Variants of a minibinder against a DUF2922 protein

The target is a DUF2922 domain-containing protein from Selenomonadaceae, possibly a single domain of it: MSTKKQLRMTMTMSSGKEMTMSLADPKDGLTKAEVTTCLQNVIDKKAIVAGEAYPVSIKDIAIQTVDTEKLS

The starting binder is: LSRIAFIIAAVGIALALTPPILEAVANQFIDIAEELVETGDKRAIRKFRRLARKYRKEARRALRNFSIDDPDEKLSPEELVEEFEEIVEEEDQ

Predicted starting complex, target first:
């Protein structure tokens, strides 16, 4: 059995557009609260800017888990 | 300049969320990114370079798992690592 995890973080930008960030193999036991704290720190500090747009809110935080079962 | 601040912030985010967790180091990168965005001062880039040289292996590993899908500026893990290394290896003038 193979399990793969990907963390997806979607932020609403000041432009109204959305920025999606993806992280493969996030730490085990990562909670929504931990990710929210990290992203809110980025929002509060305006530490990330894409062109003139900056994130203003967190739209979504999700962990995508893919389990592969072999049929034999 | 905003591209460099973007890379610095990406390193901070990736480090905060990737094992092993280096929260203190991740916060330093985010603080440096904030400084660069707020001031435009190239001294923030020197601070980034010193910290990045110290944690170069960890930062590269974290960035290889990280990607950004912005309609205007899509950055793959390879591009993030490449830009990180260019900033780190740039000579002081």
């Amino acid at each position: 059995m193979s399990t793969k995890k990907q963390l997806r973080m979607t932020m609403t930008m000041s432009s109204g557009k959305e920025m999606t960030m993806s992280l493969a193999d996030p730490k085990d036991g990562l909670t929504k609260a931990e990710v929210t704290t990290c992203l809110q720190n980025v929002i509060d500090k305006k530490a990330i800017v894409a062109g003139e747009a900056y994130p203003v809110s967190i739209k979504d935080i999700a962990i995508q888990t893919v389990d592969t079962e072999k049929l034999s | 300049l905003s591209r460099i601040a973007f890379i610095i912030a990406a390193v901070g985010i990736a480090l905060a969320l990737t094992p092993p967790i280096l929260e203190a180091v991740a916060n330093q990168f985010i603080d440096i990114a904030e400084e660069l965005v707020e001031t435009g001062d190239k001294r923030a880039i020197r601070k980034f370079r010193r910290l990045a040289r110290k944690y170069r292996k960890e930062a590269r590993r974290a960035l290889r798992n990280f990607s950004i899908d912005d309609p205007d500026e899509k950055l793959s893990p390879e591009e993030l690592v490449e830009e990180f290394e260019e900033i780190v290896e740039e000579e002081d003038q």

All structures and effects on binding described here are computed predictions, not measurements.

1. Q: Does the binder gain or lose affinity with glycine in place of Ile21? A: It gains predicted affinity, and this variant becomes the parent sequence. The loop isoleucine rests against the target's Lys27, whereas glycine has no lasting partner. Meanwhile, binder Glu23 forms a salt bridge with that lysine, and binder Ile13 reaches target Met21. A smaller, more flexible loop residue may let the opposite charges meet.

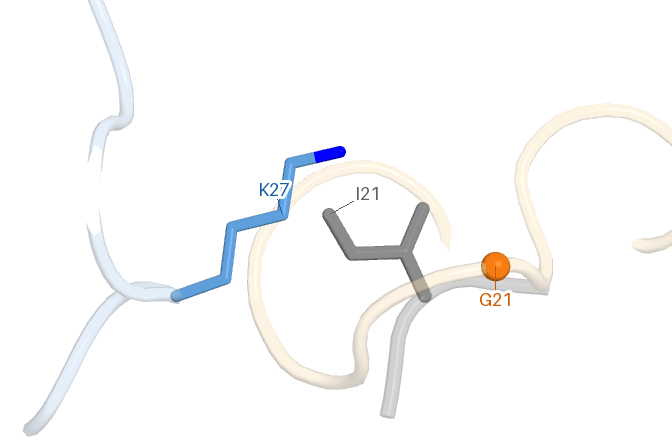
Glycine in place of Ile21 near target Lys27, with the old side chain gray, the new residue orange and the target's residues blue. In every panel, a dashed line is a polar contact in that particular model; the text follows the consensus of the predictions, so the two can differ.

2. Q: With isoleucine in place of Asp69, how well does this binder bind? A: About as well as before, by prediction, so the parent sequence stays. Either residue hydrogen-bonds from the binder's strand to target Thr20, backbone to backbone, which probably makes the side chain secondary.

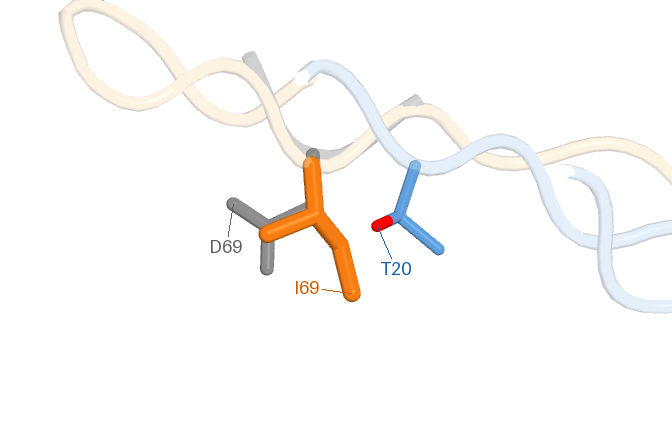
Isoleucine in place of Asp69, beside target Thr20.

3. Q: If we put tryptophan in place of Val37, does the binder hold onto the target any differently? A: Not really; the modelled hold is similar, and valine stays. Both side chains reach from the second helix to target Val49. Binder Phe6 also gains that contact while binder Ile13 loses target Met21, so the large ring brings no evident net benefit.

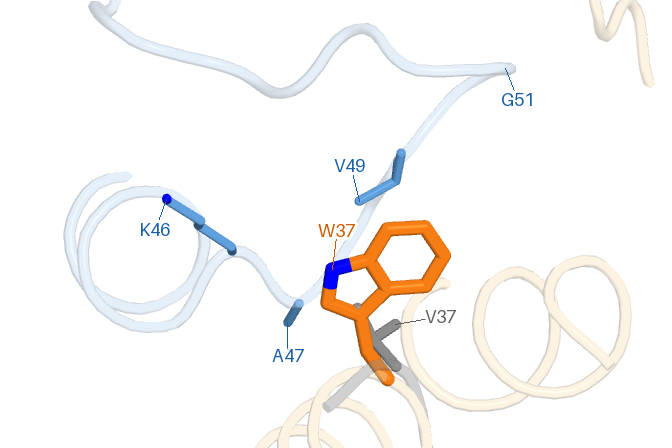
Tryptophan in place of Val37, with target Lys46, Ala47, Val49 and Gly51.

4. Q: Is affinity gained or lost with glycine in place of the binder's Ala33? A: Neither; predicted affinity is conserved, and the change is set aside. Removing the methyl group costs the second helix a contact with target Ala47. That contact may be minor, or offset as binder Pro19 settles against target Asp25 and Lys27.

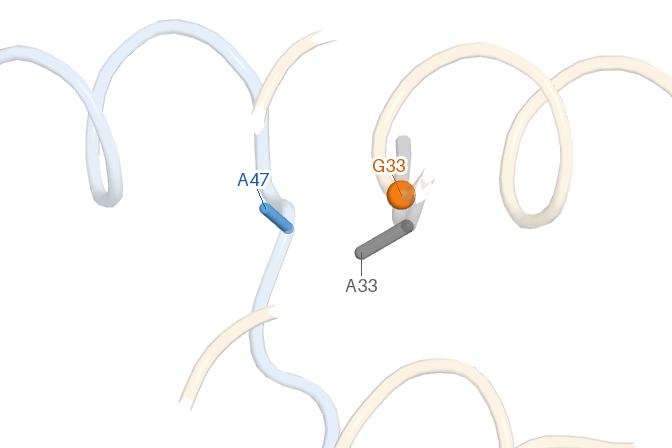
Glycine in place of Ala33, facing target Ala47.

5. Q: How well does the binder bind with tyrosine in place of Pro19 and histidine in place of Phe66? A: It is expected to bind much as before, and neither change is kept. At loop position 19, both residues only graze target Lys27. On the strand, histidine preserves phenylalanine's contacts with target Met21 and Leu23 and adds a hydrogen bond to the backbone of target Ser22. A polar ring seems acceptable here, at least in this pairing.

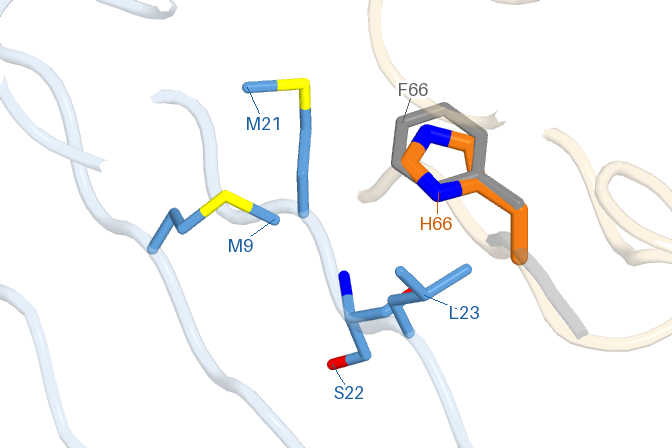
Histidine in place of Phe66, among target Met9, Met21, Ser22 and Leu23.

6. Q: Does the binder hold on any differently with threonine in place of Ile13 and tyrosine in place of Ile30? A: Yes, its predicted hold weakens, so the parent sequence stands. In the first helix, Ile13 nestles against target Met21 and Val42, while the smaller, polar threonine makes only glancing contacts. In the second helix, tyrosine turns a light touch into packing against target Cys38, Asn41, Val42, Lys45 and Ala47. Lost hydrophobic contact at 13 could be responsible, but so could crowding at 30.

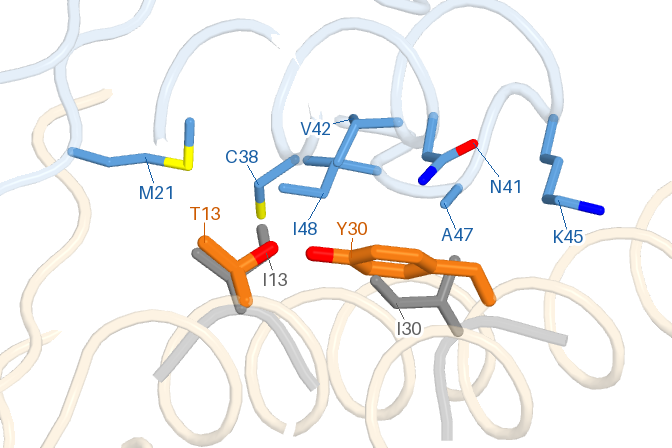
Threonine in place of Ile13 and tyrosine in place of Ile30, with target residues including Met21, Cys38, Val42 and Lys45.

7. Q: Does aspartate in place of the binder's Asn65 raise or lower affinity? A: Neither; computed affinity stays level, and asparagine remains. This third-helix position keeps its packing and backbone pairing with target Ala24. Aspartate gives up a further hydrogen bond to that residue and brings negative charge near target Asp25, apparently at little cost.

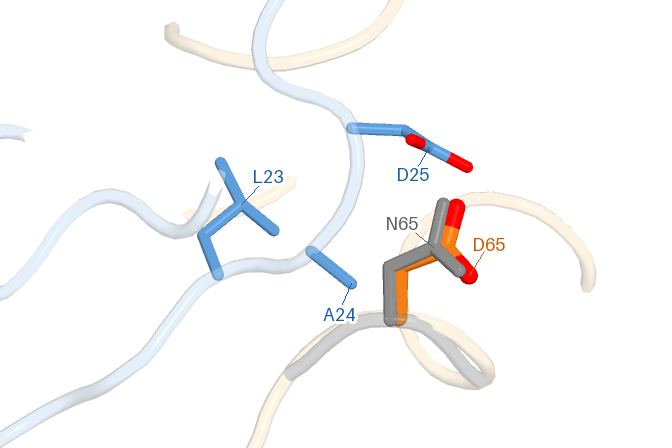
Aspartate in place of Asn65, alongside target Leu23, Ala24 and Asp25.

8. Q: With lysine in place of Phe6, how well does this binder bind? A: Better than before, the prediction says, and this variant is the new parent sequence. Lysine has a long hydrocarbon stem and, like phenylalanine, leans from the first helix onto target Ile48. Elsewhere, binder Ile13 gains target Cys38 and binder Pro19 gains target Pro26 and Lys27, while binder Leu17 loses target Leu23. The helix may sit more favorably, though the contact at position 6 does not itself explain the gain.

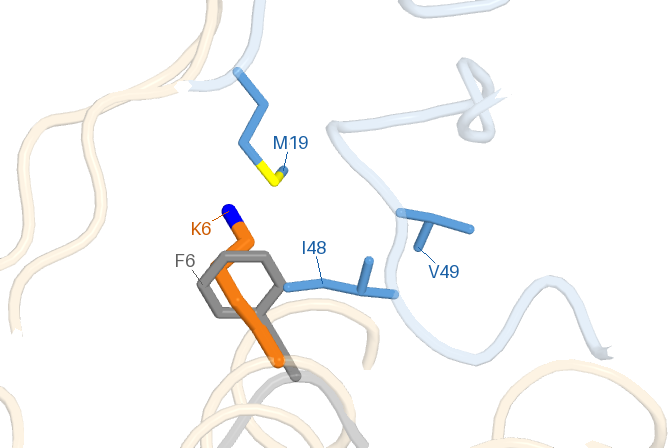
Lysine in place of Phe6, near target Met19, Ile48 and Val49.

9. Q: If we put isoleucine in place of Leu17 and arginine in place of Phe66, does the binder's hold change? A: Yes, it is predicted to be far weaker, and both changes are dropped. In the first helix, Leu17 fits among target Met9, Leu30 and Cys38. Isoleucine, which branches closer to the backbone, meets target Leu7, Leu23 and Leu30 instead, keeping the backbone hydrogen bond to target Lys27. On the strand, charged arginine loses phenylalanine's close fit against target Met21 and Leu23. Both changes disturb hydrophobic packing, so either or both could be responsible.

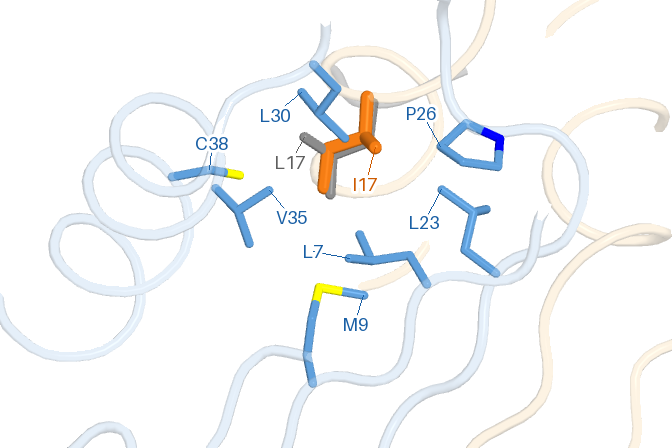
Isoleucine in place of Leu17, with target residues including Leu7, Met9, Leu23, Leu30 and Cys38.

10. Q: Does the binder gain or lose affinity with threonine in place of Asp72? A: Neither; modelled affinity is much the same, and the parent sequence is retained. This loop position trades a hydrogen bond to the backbone of target Gly51 for contact with target Ala50, plausibly an even exchange.

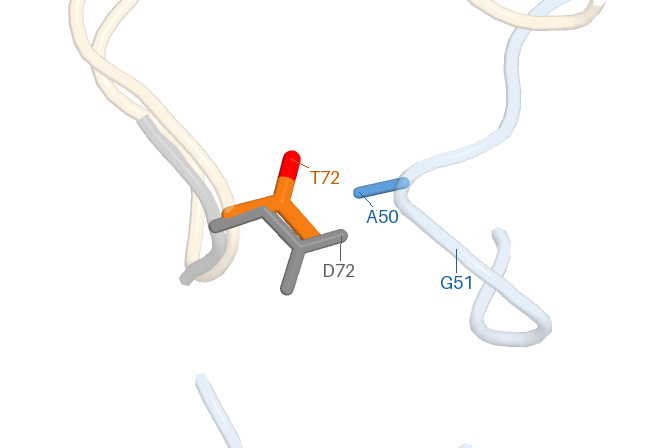
Threonine in place of Asp72, by target Ala50 and Gly51.

11. Q: How well does the binder bind with valine in place of Ile68? A: Predicted binding is about as before, so isoleucine stays. Though shorter, valine still lies against target Met19 and also meets target Met21. Both residues are branched, hydrophobic and well suited to a strand, which may make them interchangeable here.

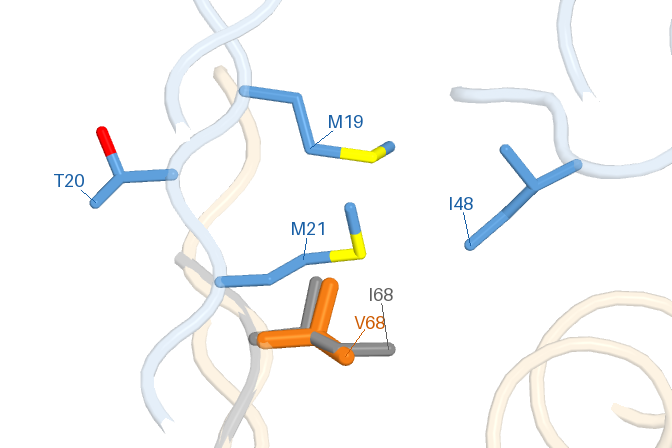
Valine in place of Ile68, with target Met19, Thr20, Met21 and Ile48.

12. Q: With leucine in place of Ala5 and tyrosine in place of Phe66, does the binder hold on any differently? A: Yes, its computed hold loosens, and neither change is carried forward. In the first helix, alanine just brushes target Ala47, whereas leucine reaches target Val49. Tyrosine keeps the strand's contacts with target Met21 and Leu23, but binder Leu17 shifts from target Met9 to Leu23, and binder Ile30 loses target Val42. The added hydroxyl or the bulkier leucine may unsettle the fit; this variant cannot tell us which.

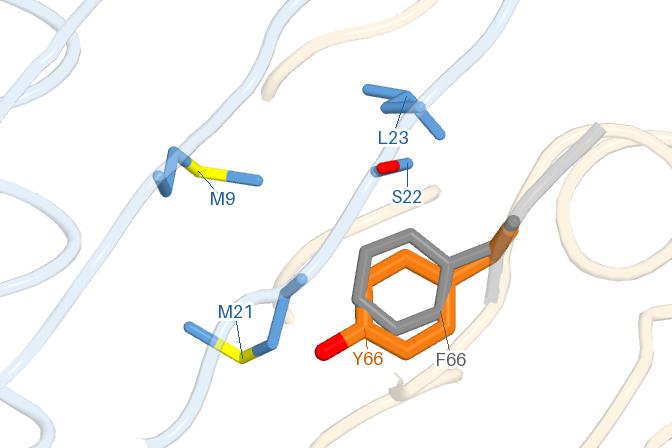
Tyrosine in place of Phe66, among target Met9, Met21, Ser22 and Leu23.

13. Q: Is affinity gained or lost with methionine in place of the binder's Ala16? A: Neither; affinity is expected to be conserved, and alanine remains. This first-helix alanine only skims target Lys27 and Cys38. Methionine presses against the cysteine and hydrogen-bonds through its backbone to the lysine, so the contacts alone do not explain the lack of gain.

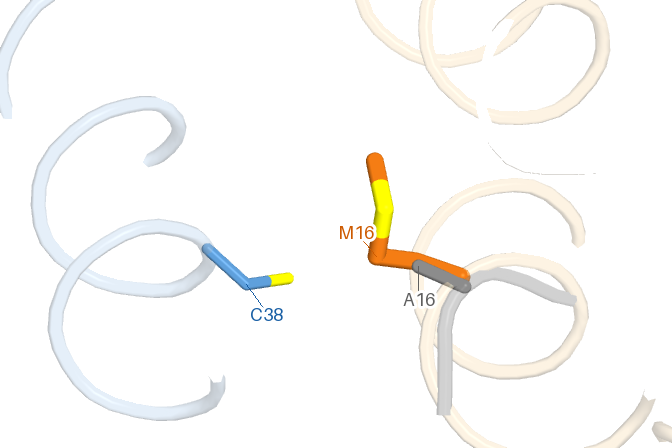
Methionine in place of Ala16, next to target Cys38.

14. Q: With tyrosine in place of Lys6, how well does this binder bind? A: Less well, by prediction, so the parent sequence keeps lysine. Tyrosine retains the contact with target Ile48 and spreads onto target Met19 and Ala50, but binder Ile13 loses target Met21, and binder Asp72 loses its hydrogen bond to target Gly51. Since phenylalanine also trails lysine, this site may prefer a flexible or positively charged side chain to an aromatic ring.

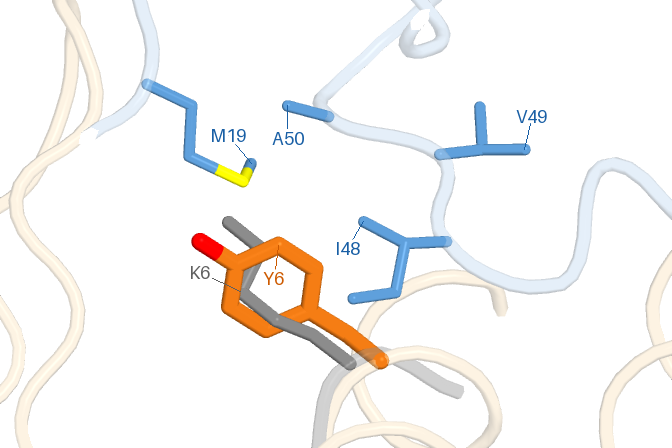
Tyrosine in place of Lys6, near target Met19, Ile48, Val49 and Ala50.

15. Q: If we put aspartate in place of Pro71, does the binder grip the target any differently? A: Not really; the predicted grip is similar, and proline stays. Both loop residues rest against target Lys17. The neighboring binder Asp72 loses its hydrogen bond to target Gly51, which suggests that this bond is dispensable.

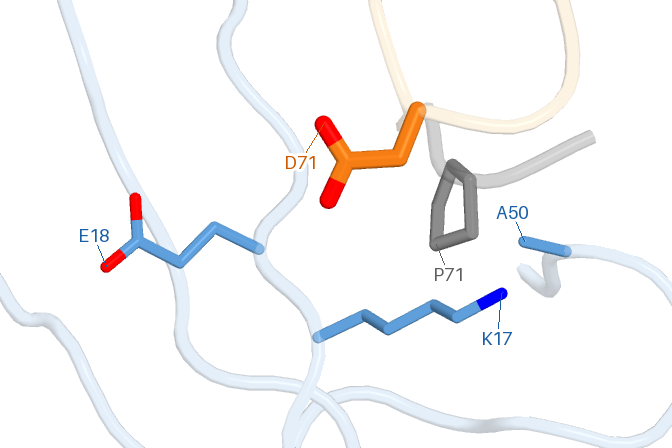
Aspartate in place of Pro71, with target Lys17, Glu18 and Ala50.

16. Q: Does the binder gain or lose affinity with tyrosine in place of Thr18 and phenylalanine in place of Pro19? A: It gains modelled affinity, and both changes enter the parent sequence. At the end of the first helix, threonine hardly reaches the target, whereas tyrosine lies against target Leu23 and Asp25. In the loop, phenylalanine gives up proline's packing against target Pro26 and Lys27, only brushing the lysine. Binder Ala16 also gains a backbone hydrogen bond to that lysine. The broad tyrosine ring is a plausible contributor, but removing proline may also free the backbone.

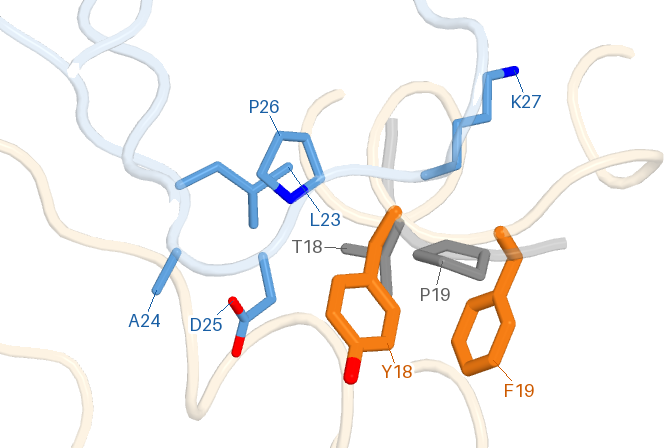
Tyrosine in place of Thr18 and phenylalanine in place of Pro19, along target Leu23 through Lys27.

17. Q: How well does the binder bind with isoleucine in place of Asp70? A: Computed binding is about the same, so aspartate is kept. On the strand, aspartate sits against target Met19 and Ala50, which isoleucine touches only lightly. The binder's helices both gain and lose contacts, with Lys6 moving from target Ile48 to Ala50, and these shifts may balance out.

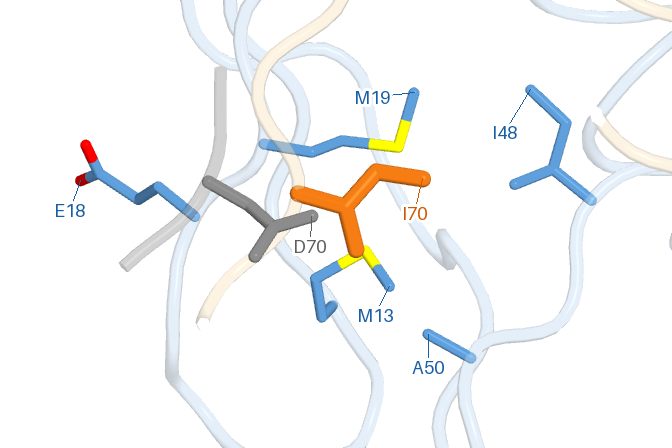
Isoleucine in place of Asp70, with target Met13, Glu18, Met19, Ile48 and Ala50.

18. Q: Does the binder hold on any differently with alanine in place of Phe19? A: Not appreciably, according to the prediction, and the parent sequence stands. Both loop residues make only faint contact with target Lys27. The ring therefore seems unnecessary, which points to binder Tyr18, or perhaps the removal of proline, as the source of the gain in variant 16.

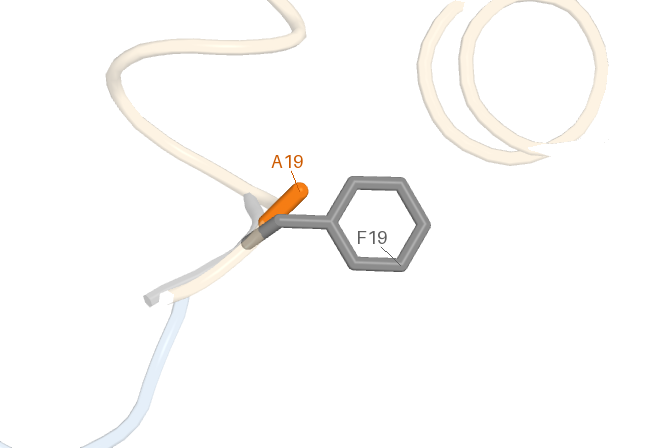
Alanine in place of Phe19, with no target residue near enough to be drawn.

19. Q: Does the binder gain or lose affinity with glutamine in place of Glu34 and aspartate in place of Pro71? A: Neither; predicted affinity is conserved, and the changes are not adopted. Glutamine keeps the second helix's contact with target Lys45. The loop aspartate adds a salt bridge to its contact with target Lys17, and binder Asn27 gains hydrogen bonds to target Asn41 and Lys45. Such polar pairings compete with water, which may explain why they add so little.

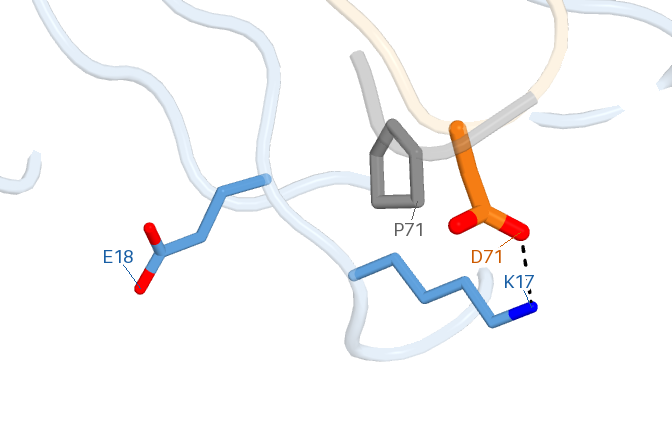
Aspartate in place of Pro71, beside target Lys17 and Glu18.

The best design overall is variant 16, which is predicted to bind far better than the starting binder and has a confidently modelled interface. It carries lysine in place of Phe6, tyrosine in place of Thr18, phenylalanine in place of Pro19 and glycine in place of Ile21.

Its sequence is: LSRIAKIIAAVGIALALYFPGLEAVANQFIDIAEELVETGDKRAIRKFRRLARKYRKEARRALRNFSIDDPDEKLSPEELVEEFEEIVEEEDQ

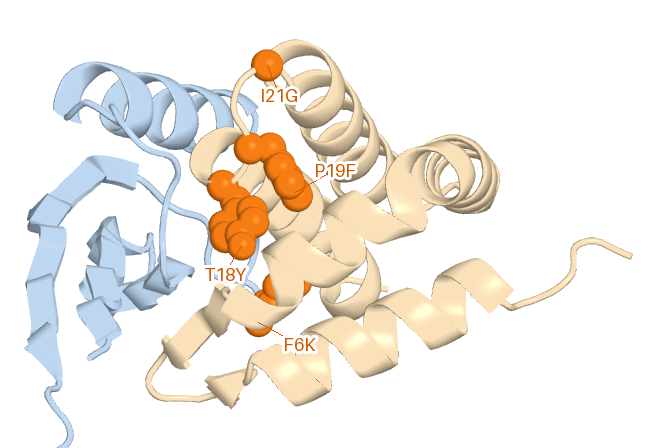
The whole final complex, with the target pale blue, the binder pale orange and the side chains that differ from the start as orange spheres.

What, then, does this target want from a binder? The predictions favor a hydrophobic center on the first helix, with Ile13 against target Met21, Cys38 and Val42, and Leu17 among target Met9, Leu30, Val35 and Cys38. Around it, they favor lysine at binder position 6, glycine at 21 and probably tyrosine at 18, while binder Glu23 and Asp31 pair with target Lys27 and Lys45. The binder's strand bonds through its backbone to target Thr20 and Ser22, and covers target Met19, Met21 and Leu23 with phenylalanine, or perhaps histidine, at 66 and a branched hydrophobic residue at 68.

The predictions disfavor phenylalanine or tyrosine at binder position 6. They also counsel caution with threonine at 13, isoleucine at 17, arginine or tyrosine at 66, and extra bulk at 5 or 30, although each of these appears only alongside another change. Binder positions 16, 33, 34, 37, 65 and 69 through 72 tolerate the changes tried, but added contacts there bring no clear predicted gain.